User: How does an antibody grip a helical surface dominated by charged and polar side chains? Water already solvates those groups, so each hydrogen bond or salt bridge must repay the cost of displacing it. My target is an ESAT-6-like protein from Planosporangium, and my binder is an antibody Fv.

Target: MSGQLLVNFGQLQAAAGHIDQAISALHTQLDDLESAAKPLVSTWEGGAQQAYQQRQQQWTTAAQDLTQILQNIKKALQESTQEYIQTEKTNANLFS

Starting Fv: VH: EVQLQQSGAELVKAGASVKLSCPASGLTFTNNNMHWVKQRPEQGLEWIGRINLENGITKFDPKFQGKATITADTSSNTAYLQLSSLTSEDTAVYYCARQYSLYFAYWGQGTTLTVSS VL: DIQMTQSSSSFSVSLGDRVTITCKATEDIKDLLAWYQQKPGSAPRLLISGADELQTGVPSRFSGSGSGKDYTLSITSLQTEDVATYYCQQAYFKQYTFGGGTKLEIK

Predicted complex (target, then binder):
Amino acid sequence: MSGQLLVNFGQLQAAAGHIDQAISALHTQLDDLESAAKPLVSTWEGGAQQAYQQRQQQWTTAAQDLTQILQNIKKALQESTQEYIQTEKTNANLFS
Amino acid sequence: EVQLQQSGAELVKAGASVKLSCPASGLTFTNNNMHWVKQRPEQGLEWIGRINLENGITKFDPKFQGKATITADTSSNTAYLQLSSLTSEDTAVYYCARQYSLYFAYWGQGTTLTVSS
Amino acid sequence: DIQMTQSSSSFSVSLGDRVTITCKATEDIKDLLAWYQQKPGSAPRLLISGADELQTGVPSRFSGSGSGKDYTLSITSLQTEDVATYYCQQAYFKQYTFGGGTKLEIK
């Protein structure tokens, strides 16, 4: 592989890792916020508590939808990287 | 290679408490949810709970509330599982597992706990 | 609360078989599903994340598929080292719930 191809491959692998880290951080932070808010929300009157719980469910659903999208983006990135590497190997064999 | 080296087997009397350890030496990951999973003999896997090693915030499966306590020592990068009021139902293998993305990518070897009457 | 069901607790299999293990969730889990392999005396090993993403070092004869509530782990051309118990796990918000496991046994 040329030096430029190795740099481009490294950048694509780093991007896939950043996606995994973002998924981890998103869910960890939302779970931590839920845990930290629980003592306060439990003291609220019924209507306010119910409204907060509905919002929390909406955030959960949105985070899960975003996670599904992010996993699909990561998969597409990894598939494109593998095809690029195979093309470069084929070209190198033709000219070696 | 990431390895979670759990504490050794424990034999403990019913009614007592036990504290299991999971040091995560050699780890460089920054996102550090550590999970605990129970496996009774010839049974499946049960998630107990987790701790965020960065801030100490915990989350538990409701059925382990009051049974399990999860703590961490950030200076030694070690997570602990404490089980109280032990009964024969607590006899199991206990795994620690490290989260990557949403999934348990790294597992300890397990600690066997036997609760005697 | 999300329940995960693996309808078969065990399969008798022969080497070279194609094996299909199923996992059903009580709710749509948005492909946030993992498969683990556990051999006797060992910790579980993550095989597949996100329903279909094969982990590094896992042989290509393993594959995952499914969506919504219904998910499948497939092994083409079973090898001796594939004899183990397989667990699905939902990573859809709140609690992590495992299926009951499916054990592969040689005929």
């Amino acid at each position: 592989m040329s030096g430029q191809l190795l740099v481009n491959f490294g950048q694509l692998q780093a991007a896939a890792g950043h996606i995994d880290q973002a998924i981890s951080a998103l869910h960890t932070q939302l779970d931590d916020l839920e845990s930290a808010a629980k003592p306060l929300v439990s003291t609220w009157e019924g209507g306010a508590q119910q409204a907060y719980q509905q919002r929390q469910q909406q955030w959960t659903t949105a985070a899960q939808d975003l996670t599904q999208i992010l996993q699909n983006i990561k998969k597409a990135l990894q598939e494109s990287t593998q095809e690029y590497i195979q093309t470069e190997k084929t070209n190198a064999n033709l000219f070696s | 290679e990431v390895q979670l080296q759990q504490s050794g087997a424990e034999l403990v009397k019913a009614g007592a408490s036990v504290k299991l350890s999971c040091p995560a030496s050699g780890l460089t990951f920054t996102n550090n949810n550590m999970h605990w999973v129970k496996q009774r003999p010839e049974q499946g896997l049960e998630w107990i709970g987790r701790i965020n090693l960065e801030n100490g915030i915990t989350k538990f499966d409701p059925k382990f509330q009051g049974k399990a306590t999860i703590t961490a020592d950030t200076s030694s990068n070690t997570a602990y599982l404490q089980l109280s009021s032990l009964t024969s139902e607590d006899t199991a293998v206990y795994y620690c597992a490290r989260q990557y993305s949403l999934y348990f990518a790294y597992w300890g070897q397990g600690t066997t706990l036997t609760v005697s009457s | 609360d999300i329940q995960m069901t693996q309808s078969s607790s065990s399969f008798s299999v022969s080497l070279g078989d194609r094996v299909t293990i199923t996992c059903k969730a009580t709710e749509d889990i948005k492909d946030l599903l993992a498969w683990y392999q556990q051999k006797p005396g060992s910790a579980p090993r993550l095989l597949i994340s996100g329903a279909d993403e094969l982990q590094t070092g896992v042989p290509s004869r393993f594959s995952g598929s499914g969506s919504g509530k219904d998910y499948t782990l497939s092994i083409t051309s079973l090898q001796t080292e594939d004899v183990a118990t397989y667990y699905c796990q939902q990573a859809y918000f709140k609690q992590y719930t495992f299926g009951g496991g499916t054990k592969l046994e040689i005929k």

Model: It needs complementary charges and a close fit. All structures and binding effects discussed here are computed, not measured. H: and L: mark the binder's heavy and light chains, and target residues have no prefix. Numbering is sequential along each chain. Each variant is built on the incumbent, the best design so far, and its substitutions carry forward only if predicted binding improves.

User: How does H:I57->P/H:Y100->F compare with the starting design? H:I57 rests against D32, and H:Y100 against D20.

Model: It is predicted to underperform the start. Both new residues keep those contacts, but H:N55 loses its hydrogen bond to D32. Proline may alter CDR-H2, or the tyrosine hydroxyl may matter; this pair cannot separate the two.

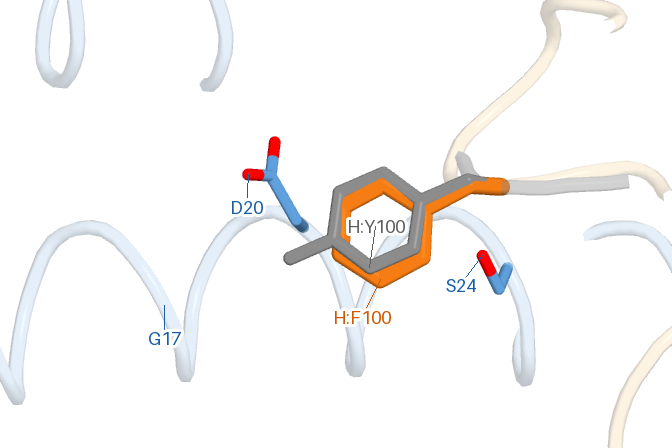
H:Y100->F near G17, D20 and S24, with the old side chain gray, the new one orange and target residues blue. Dashes in these pictures mark polar contacts in a single prediction; the discussion ignores those that don't recur across predictions.

User: Could H:I57->F/L:L32->V boost binding? The isoleucine contacts D32, and the CDR-L1 leucine contacts T67.

Model: No, predicted binding stays about level. H:F57 reaches A36 as well as D32, while L:V32 only grazes T67 and Q71, and H:N31 leaves S24. The gains and losses may cancel.

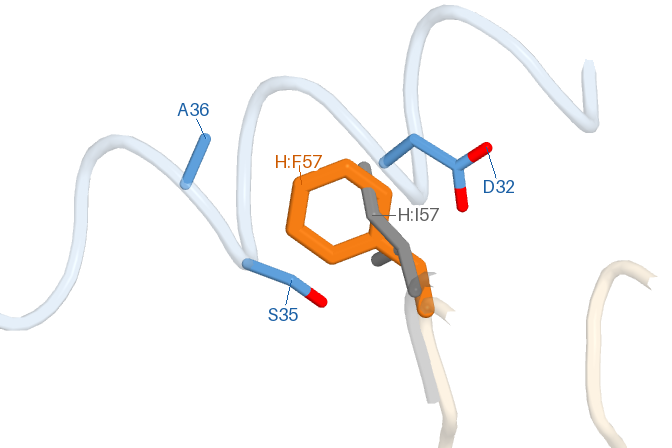
H:I57->F beside D32, S35 and A36.

User: Characterise the effect of H:L53->G/L:Y92->I. H:L53 has no stable target contact, while L:Y92 in CDR-L3 lies against Q64 and hydrogen-bonds to it.

Model: Favourable: modelled binding improves, and this becomes the incumbent. L:I92 still touches Q64 without the hydrogen bond, H:G53 makes no lasting contact, and H:N31 loses S24. These contacts do not explain the gain, and neither substitution can be credited alone.

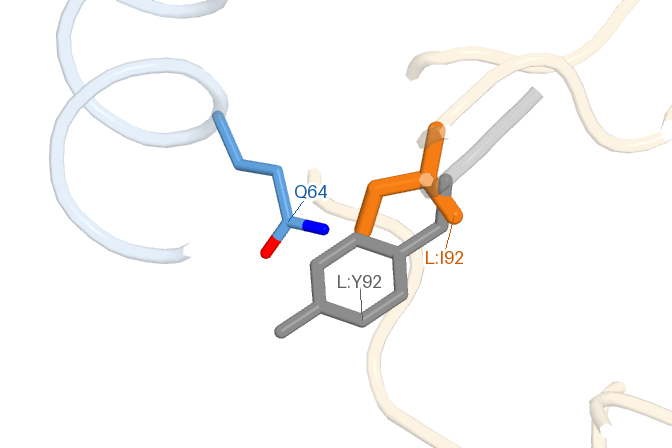
L:Y92->I beside Q64.

User: Does L:L32->A/L:D52->E bind less or more tightly than the incumbent? L:L32 touches T67, and L:D52 in CDR-L2 forms a salt bridge with K75.

Model: More tightly, by prediction, so both substitutions are kept. L:E52 preserves the bridge, L:A32 just brushes Q71, and L:I92 now reaches T67. Alanine may make room for that isoleucine, or the longer glutamate may meet K75 more comfortably.

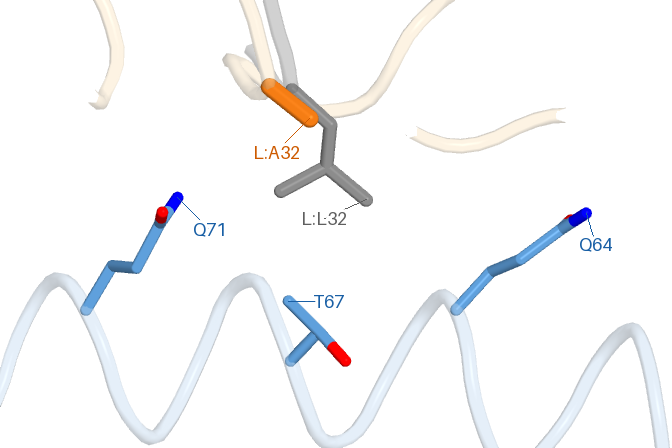
L:L32->A near Q64, T67 and Q71.

User: Evaluate H:Y103->W/L:G50->E. H:Y103 in CDR-H3 hydrogen-bonds to Q71, which L:G50 scarcely reaches.

Model: It is expected to underperform the incumbent by a wide margin. L:E50 presses against Q71, H:W103 has no persistent target contact, and the L:D31 bond to Q68 disappears. Tryptophan lacks the tyrosine hydroxyl, and two larger residues may crowd this polar patch.

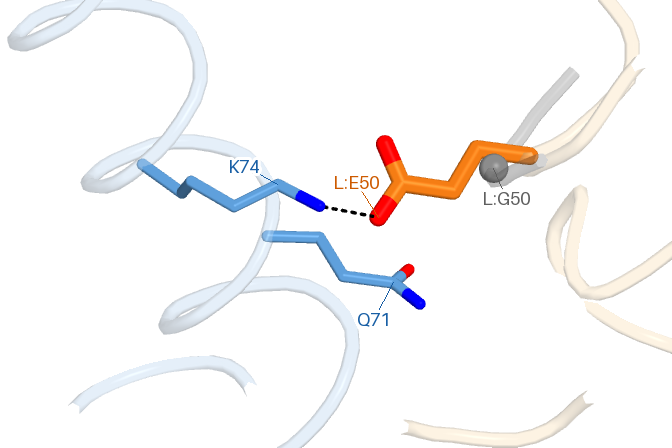
L:G50->E near Q71 and K74.

User: Could H:S101->Y strengthen binding? This CDR-H3 serine sits against D20.

Model: No, it reduces predicted binding. Tyrosine retains D20 and adds I23 and a backbone hydrogen bond to S24, but neighbouring H:Y100 loses D20. The ring may disturb the loop's seating at a cost greater than its new contacts repay.

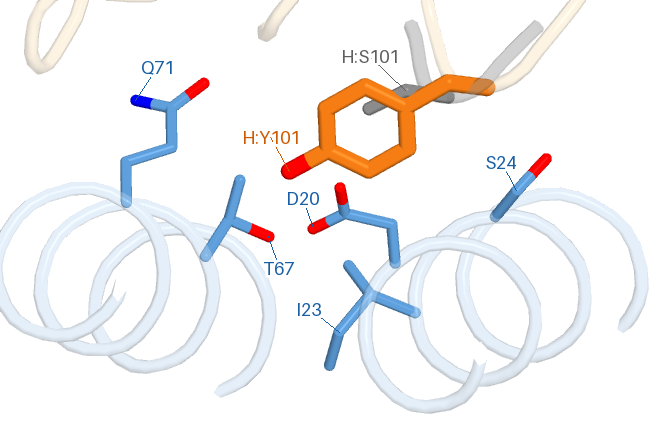
H:S101->Y among D20, I23, S24, T67 and Q71.

User: What is the effect of H:N33->L/L:K30->A? H:N33 in CDR-H1 hydrogen-bonds to T28, while L:K30 in CDR-L1 pairs with D65 and lies along Q68.

Model: Unfavourable: computed binding suffers. H:L33 touches T28 and L:A30 touches Q64, but neither side chain can supply the former hydrogen bond or salt bridge. Nonpolar contact is probably a poor exchange for those matched polar partners.

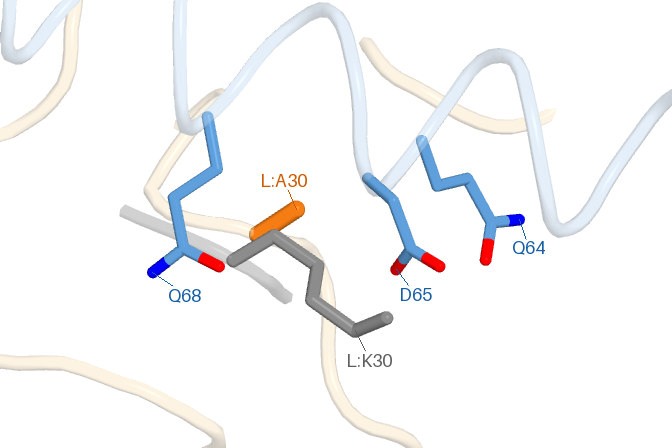
L:K30->A near Q64, D65 and Q68.

User: Does L:Q95->P bind less or more tightly? This CDR-L3 glutamine has no consistent contact with the target.

Model: More tightly in the prediction, making it the new incumbent. Proline also stays off the target, but L:I92 gains a backbone hydrogen bond to Q64 and L:F93 settles against Q64, although L:K94 loses its salt bridge with E34. Proline restricts backbone rotation, so it may hold the loop in a shape that suits Q64.

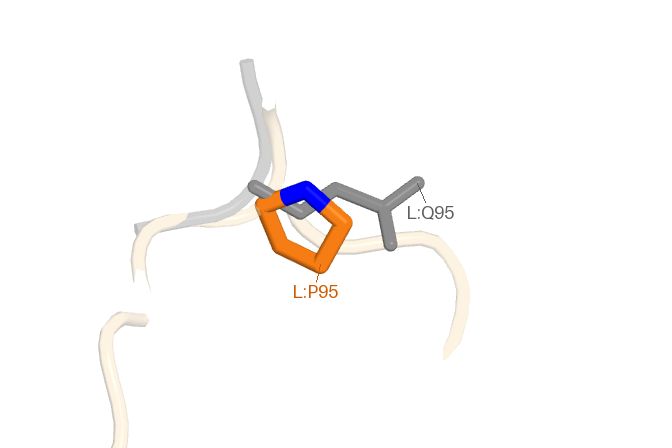
L:Q95->P, with no target residue close enough to be drawn.

User: Evaluate H:N31->D/H:L102->F. H:N31 now has no regular target partner, and H:L102 in CDR-H3 nestles against I23 and H27.

Model: It is predicted to fall far short of the incumbent. H:D31 remains unengaged, H:F102 adds S24 and T67, and the H:S101 backbone bonds to S24, but L:I92 loses its backbone bond to Q64. The ring may intrude where L:I92 meets T67, and the added negative charge may also be unwelcome on this acid-rich target face.

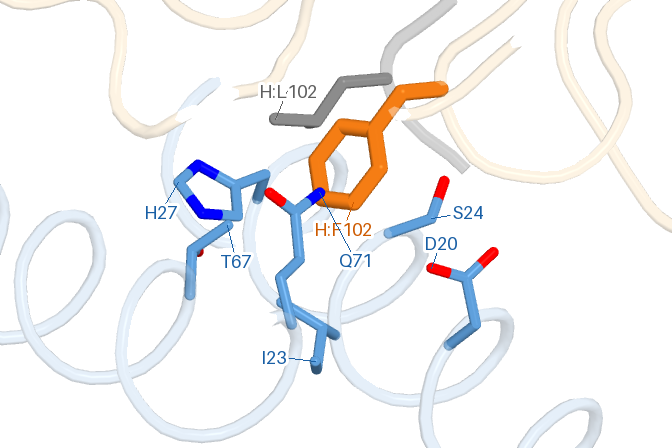
H:L102->F among I23, S24, H27 and T67.

User: Could H:N52->K/H:I57->S raise affinity? Both CDR-H2 residues meet D32, the asparagine through a hydrogen bond and the isoleucine through packing.

Model: No, expected affinity drops. H:K52 touches T28 and forms a salt bridge with D32, which H:S57 hardly contacts. Meanwhile H:R50 loses its own bridge to D32, and H:N33 its bond to T28. Lysine seems to displace existing partners instead of reinforcing them.

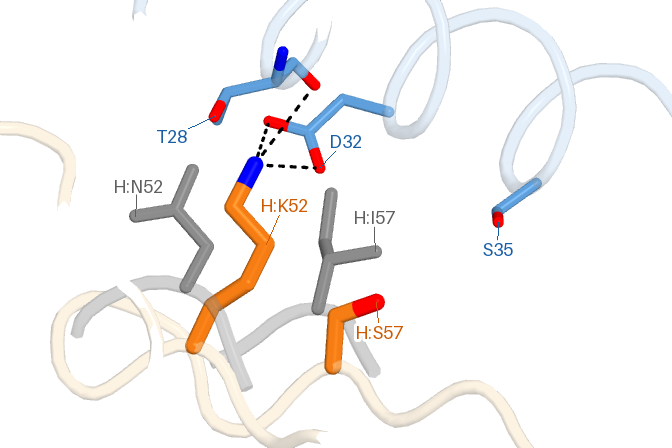
H:N52->K/H:I57->S near T28, D32 and S35.

User: Characterise L:A32->N/L:E53->S. The alanine skims Q71, while the CDR-L2 glutamate pairs with K74 and hydrogen-bonds to Q78.

Model: Unfavourable: modelled binding weakens. L:S53 loses both partners. L:N32 bonds to Q71, but the bonds from H:Y103 to Q71, L:D31 to Q68 and L:I92 to Q64 disappear. Both the missing charge and competition for Q71 may contribute.

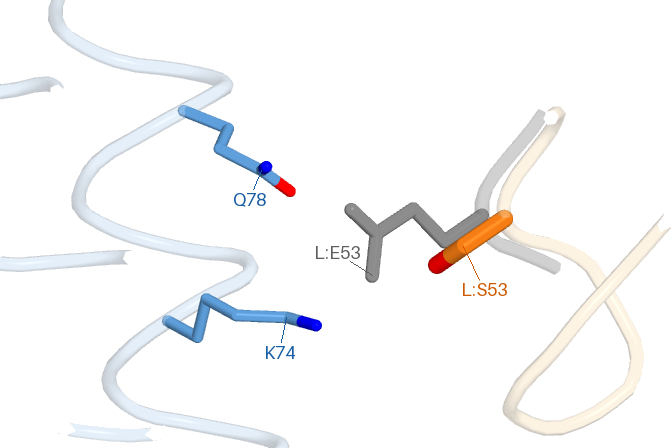
L:E53->S near K74 and Q78.

User: Does H:I57->L, which changes a side chain resting on D32, bind less or more tightly?

Model: About equally tightly, as computed, so the incumbent stays. Leucine also rests on D32, though H:K59 no longer lies against D31. The exact branching here appears to matter little.

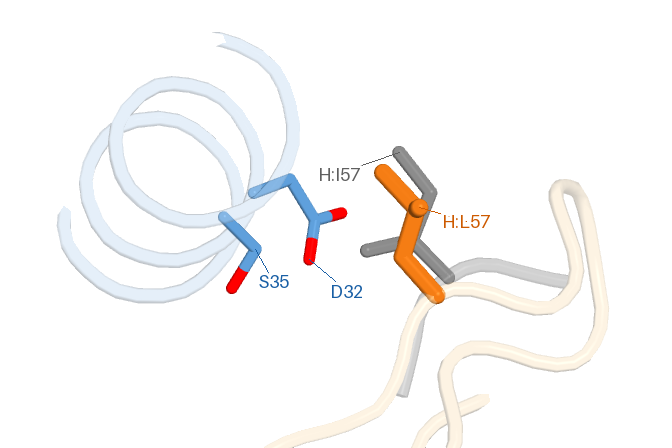
H:I57->L beside D32 and S35.

User: How does H:N55->G/L:I92->P compare? H:N55 hydrogen-bonds to D32, while L:I92 contacts Q64 and T67 and bonds to Q64 through its backbone.

Model: It is predicted to underperform the incumbent. Glycine gives up D32, and proline keeps only the packing against Q64. Proline has no backbone NH and may reshape the loop, though either substitution could contribute to the loss.

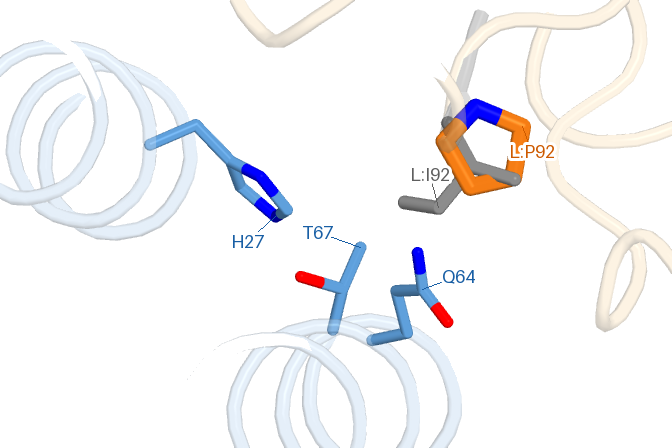
L:I92->P near H27, Q64 and T67.

User: Could H:S101->D/L:I92->N boost binding? The serine touches D20, and the isoleucine spans Q64 and T67.

Model: No, predicted binding falls sharply. H:D101 gains a salt bridge with K74 but sits close to the equally negative D20. L:N92 keeps the Q64 contacts yet loses T67, and L:F93 leaves Q64. Charge repulsion and poorer packing plausibly add together.

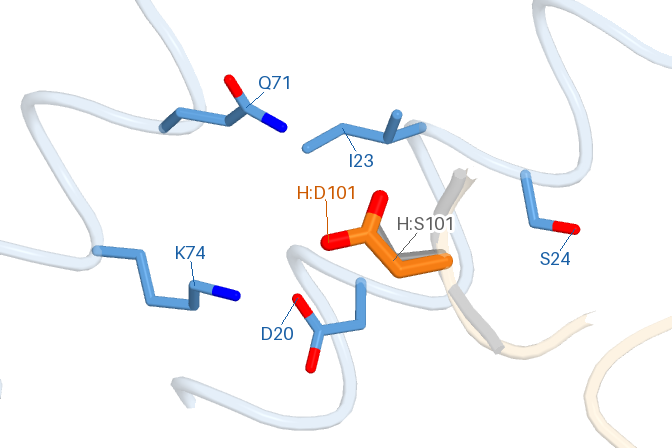
H:S101->D among D20, I23, S24, Q71 and K74.

User: Characterise L:I92->Q alone, again replacing the isoleucine that meets Q64 and T67.

Model: Unfavourable: computed binding declines. Glutamine still touches Q64, but the backbone bond and the T67 contact are gone. A flexible polar chain probably fits beside the threonine methyl group less well than compact isoleucine.

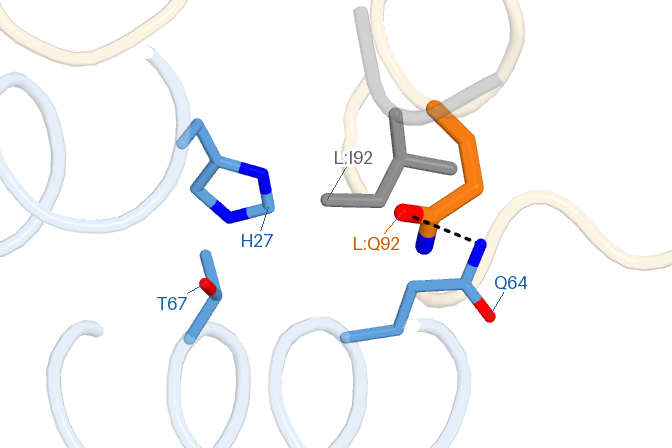
L:I92->Q near H27, Q64 and T67.

User: With H:I57->P alone, at the position packed against D32, is binding weaker or stronger?

Model: About equal, by prediction, so isoleucine stays. Proline keeps D32, while H:N55 loses its bond there and H:K59 its packing on D31. That tolerance casts suspicion on H:Y100->F and L:I92->P in the earlier pairs that lost the same bond, although neither is tested alone and the first pair has a different background.

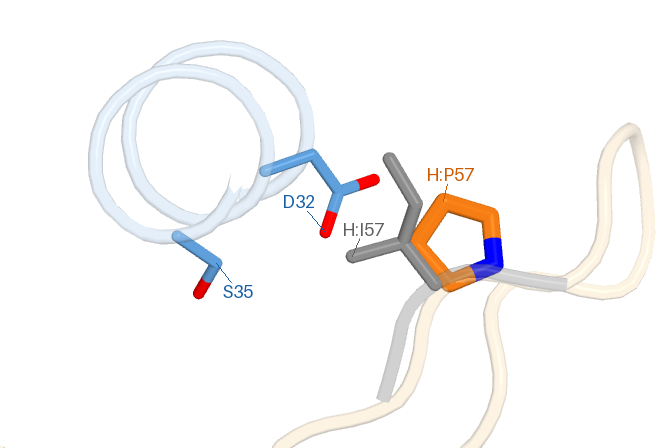
H:I57->P beside D32 and S35.

User: Evaluate H:S101->I/L:I92->L. The serine lies against D20, and the isoleucine against Q64 and T67.

Model: It is expected to underperform the incumbent. H:I101 adds I23 and a backbone bond to S24, but H:Y100 loses D20, as with tyrosine at H:101. L:L92 keeps only its packing on Q64, and the bonds from L:D31 to Q68 and L:E53 to Q78 vanish. Extra bulk at one position and altered branching at the other may shift how the Fv sits.

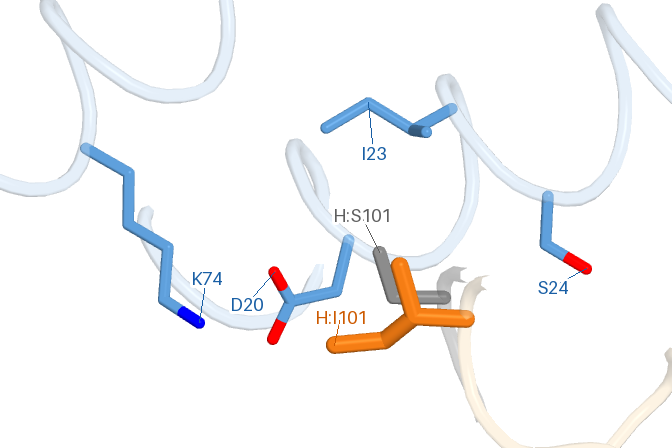
H:S101->I among D20, I23, S24 and K74.

User: Which design comes out best, and what does this target want from a binder?

Model: The best carries H:L53->G/L:L32->A/L:D52->E/L:Y92->I/L:Q95->P. It is predicted to bind far better than the start, with a confidently modelled interface.

Final Fv: VH: EVQLQQSGAELVKAGASVKLSCPASGLTFTNNNMHWVKQRPEQGLEWIGRINGENGITKFDPKFQGKATITADTSSNTAYLQLSSLTSEDTAVYYCARQYSLYFAYWGQGTTLTVSS VL: DIQMTQSSSSFSVSLGDRVTITCKATEDIKDALAWYQQKPGSAPRLLISGAEELQTGVPSRFSGSGSGKDYTLSITSLQTEDVATYYCQQAIFKPYTFGGGTKLEIK

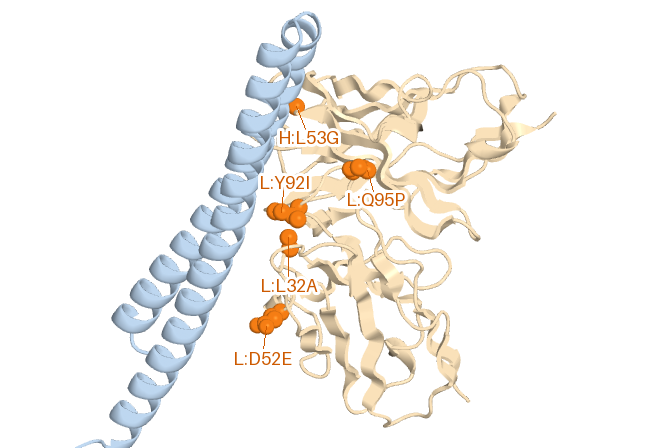
The whole final complex, with the target pale blue, the binder pale orange and side chains that differ from the start as orange spheres.

The predictions favour opposite charges across the site: H:R50 with D32, H:K59 with E34, L:K94 with D31, L:K30 with D65, L:E52 with K75 and L:E53 with K74. They also favour keeping neutral hydrogen-bonding partners, namely H:N33 for T28, H:N52 for D32 and H:Y103 for Q71, along with the bond from L:D31 to Q68.

For packing, they prefer a fitted shape to sheer size: leucine at H:102 against I23 and H27, a small serine at H:101 beside H:Y100 and D20, and isoleucine at L:92 across Q64 and T67. Proline at L:95 appears to support that loop, and small residues at L:32 and L:50 may leave it and H:Y103 room. H:57 is more permissive, accepting leucine or proline with little predicted change.

They disfavour bulk or negative charge beside D20, crowding around Q71, removing the light chain's bridges to D65 and K74, and new polar partners that displace existing ones. Many of these lessons rest on paired substitutions; the preferences at H:101, L:92 and L:95 have the most direct support.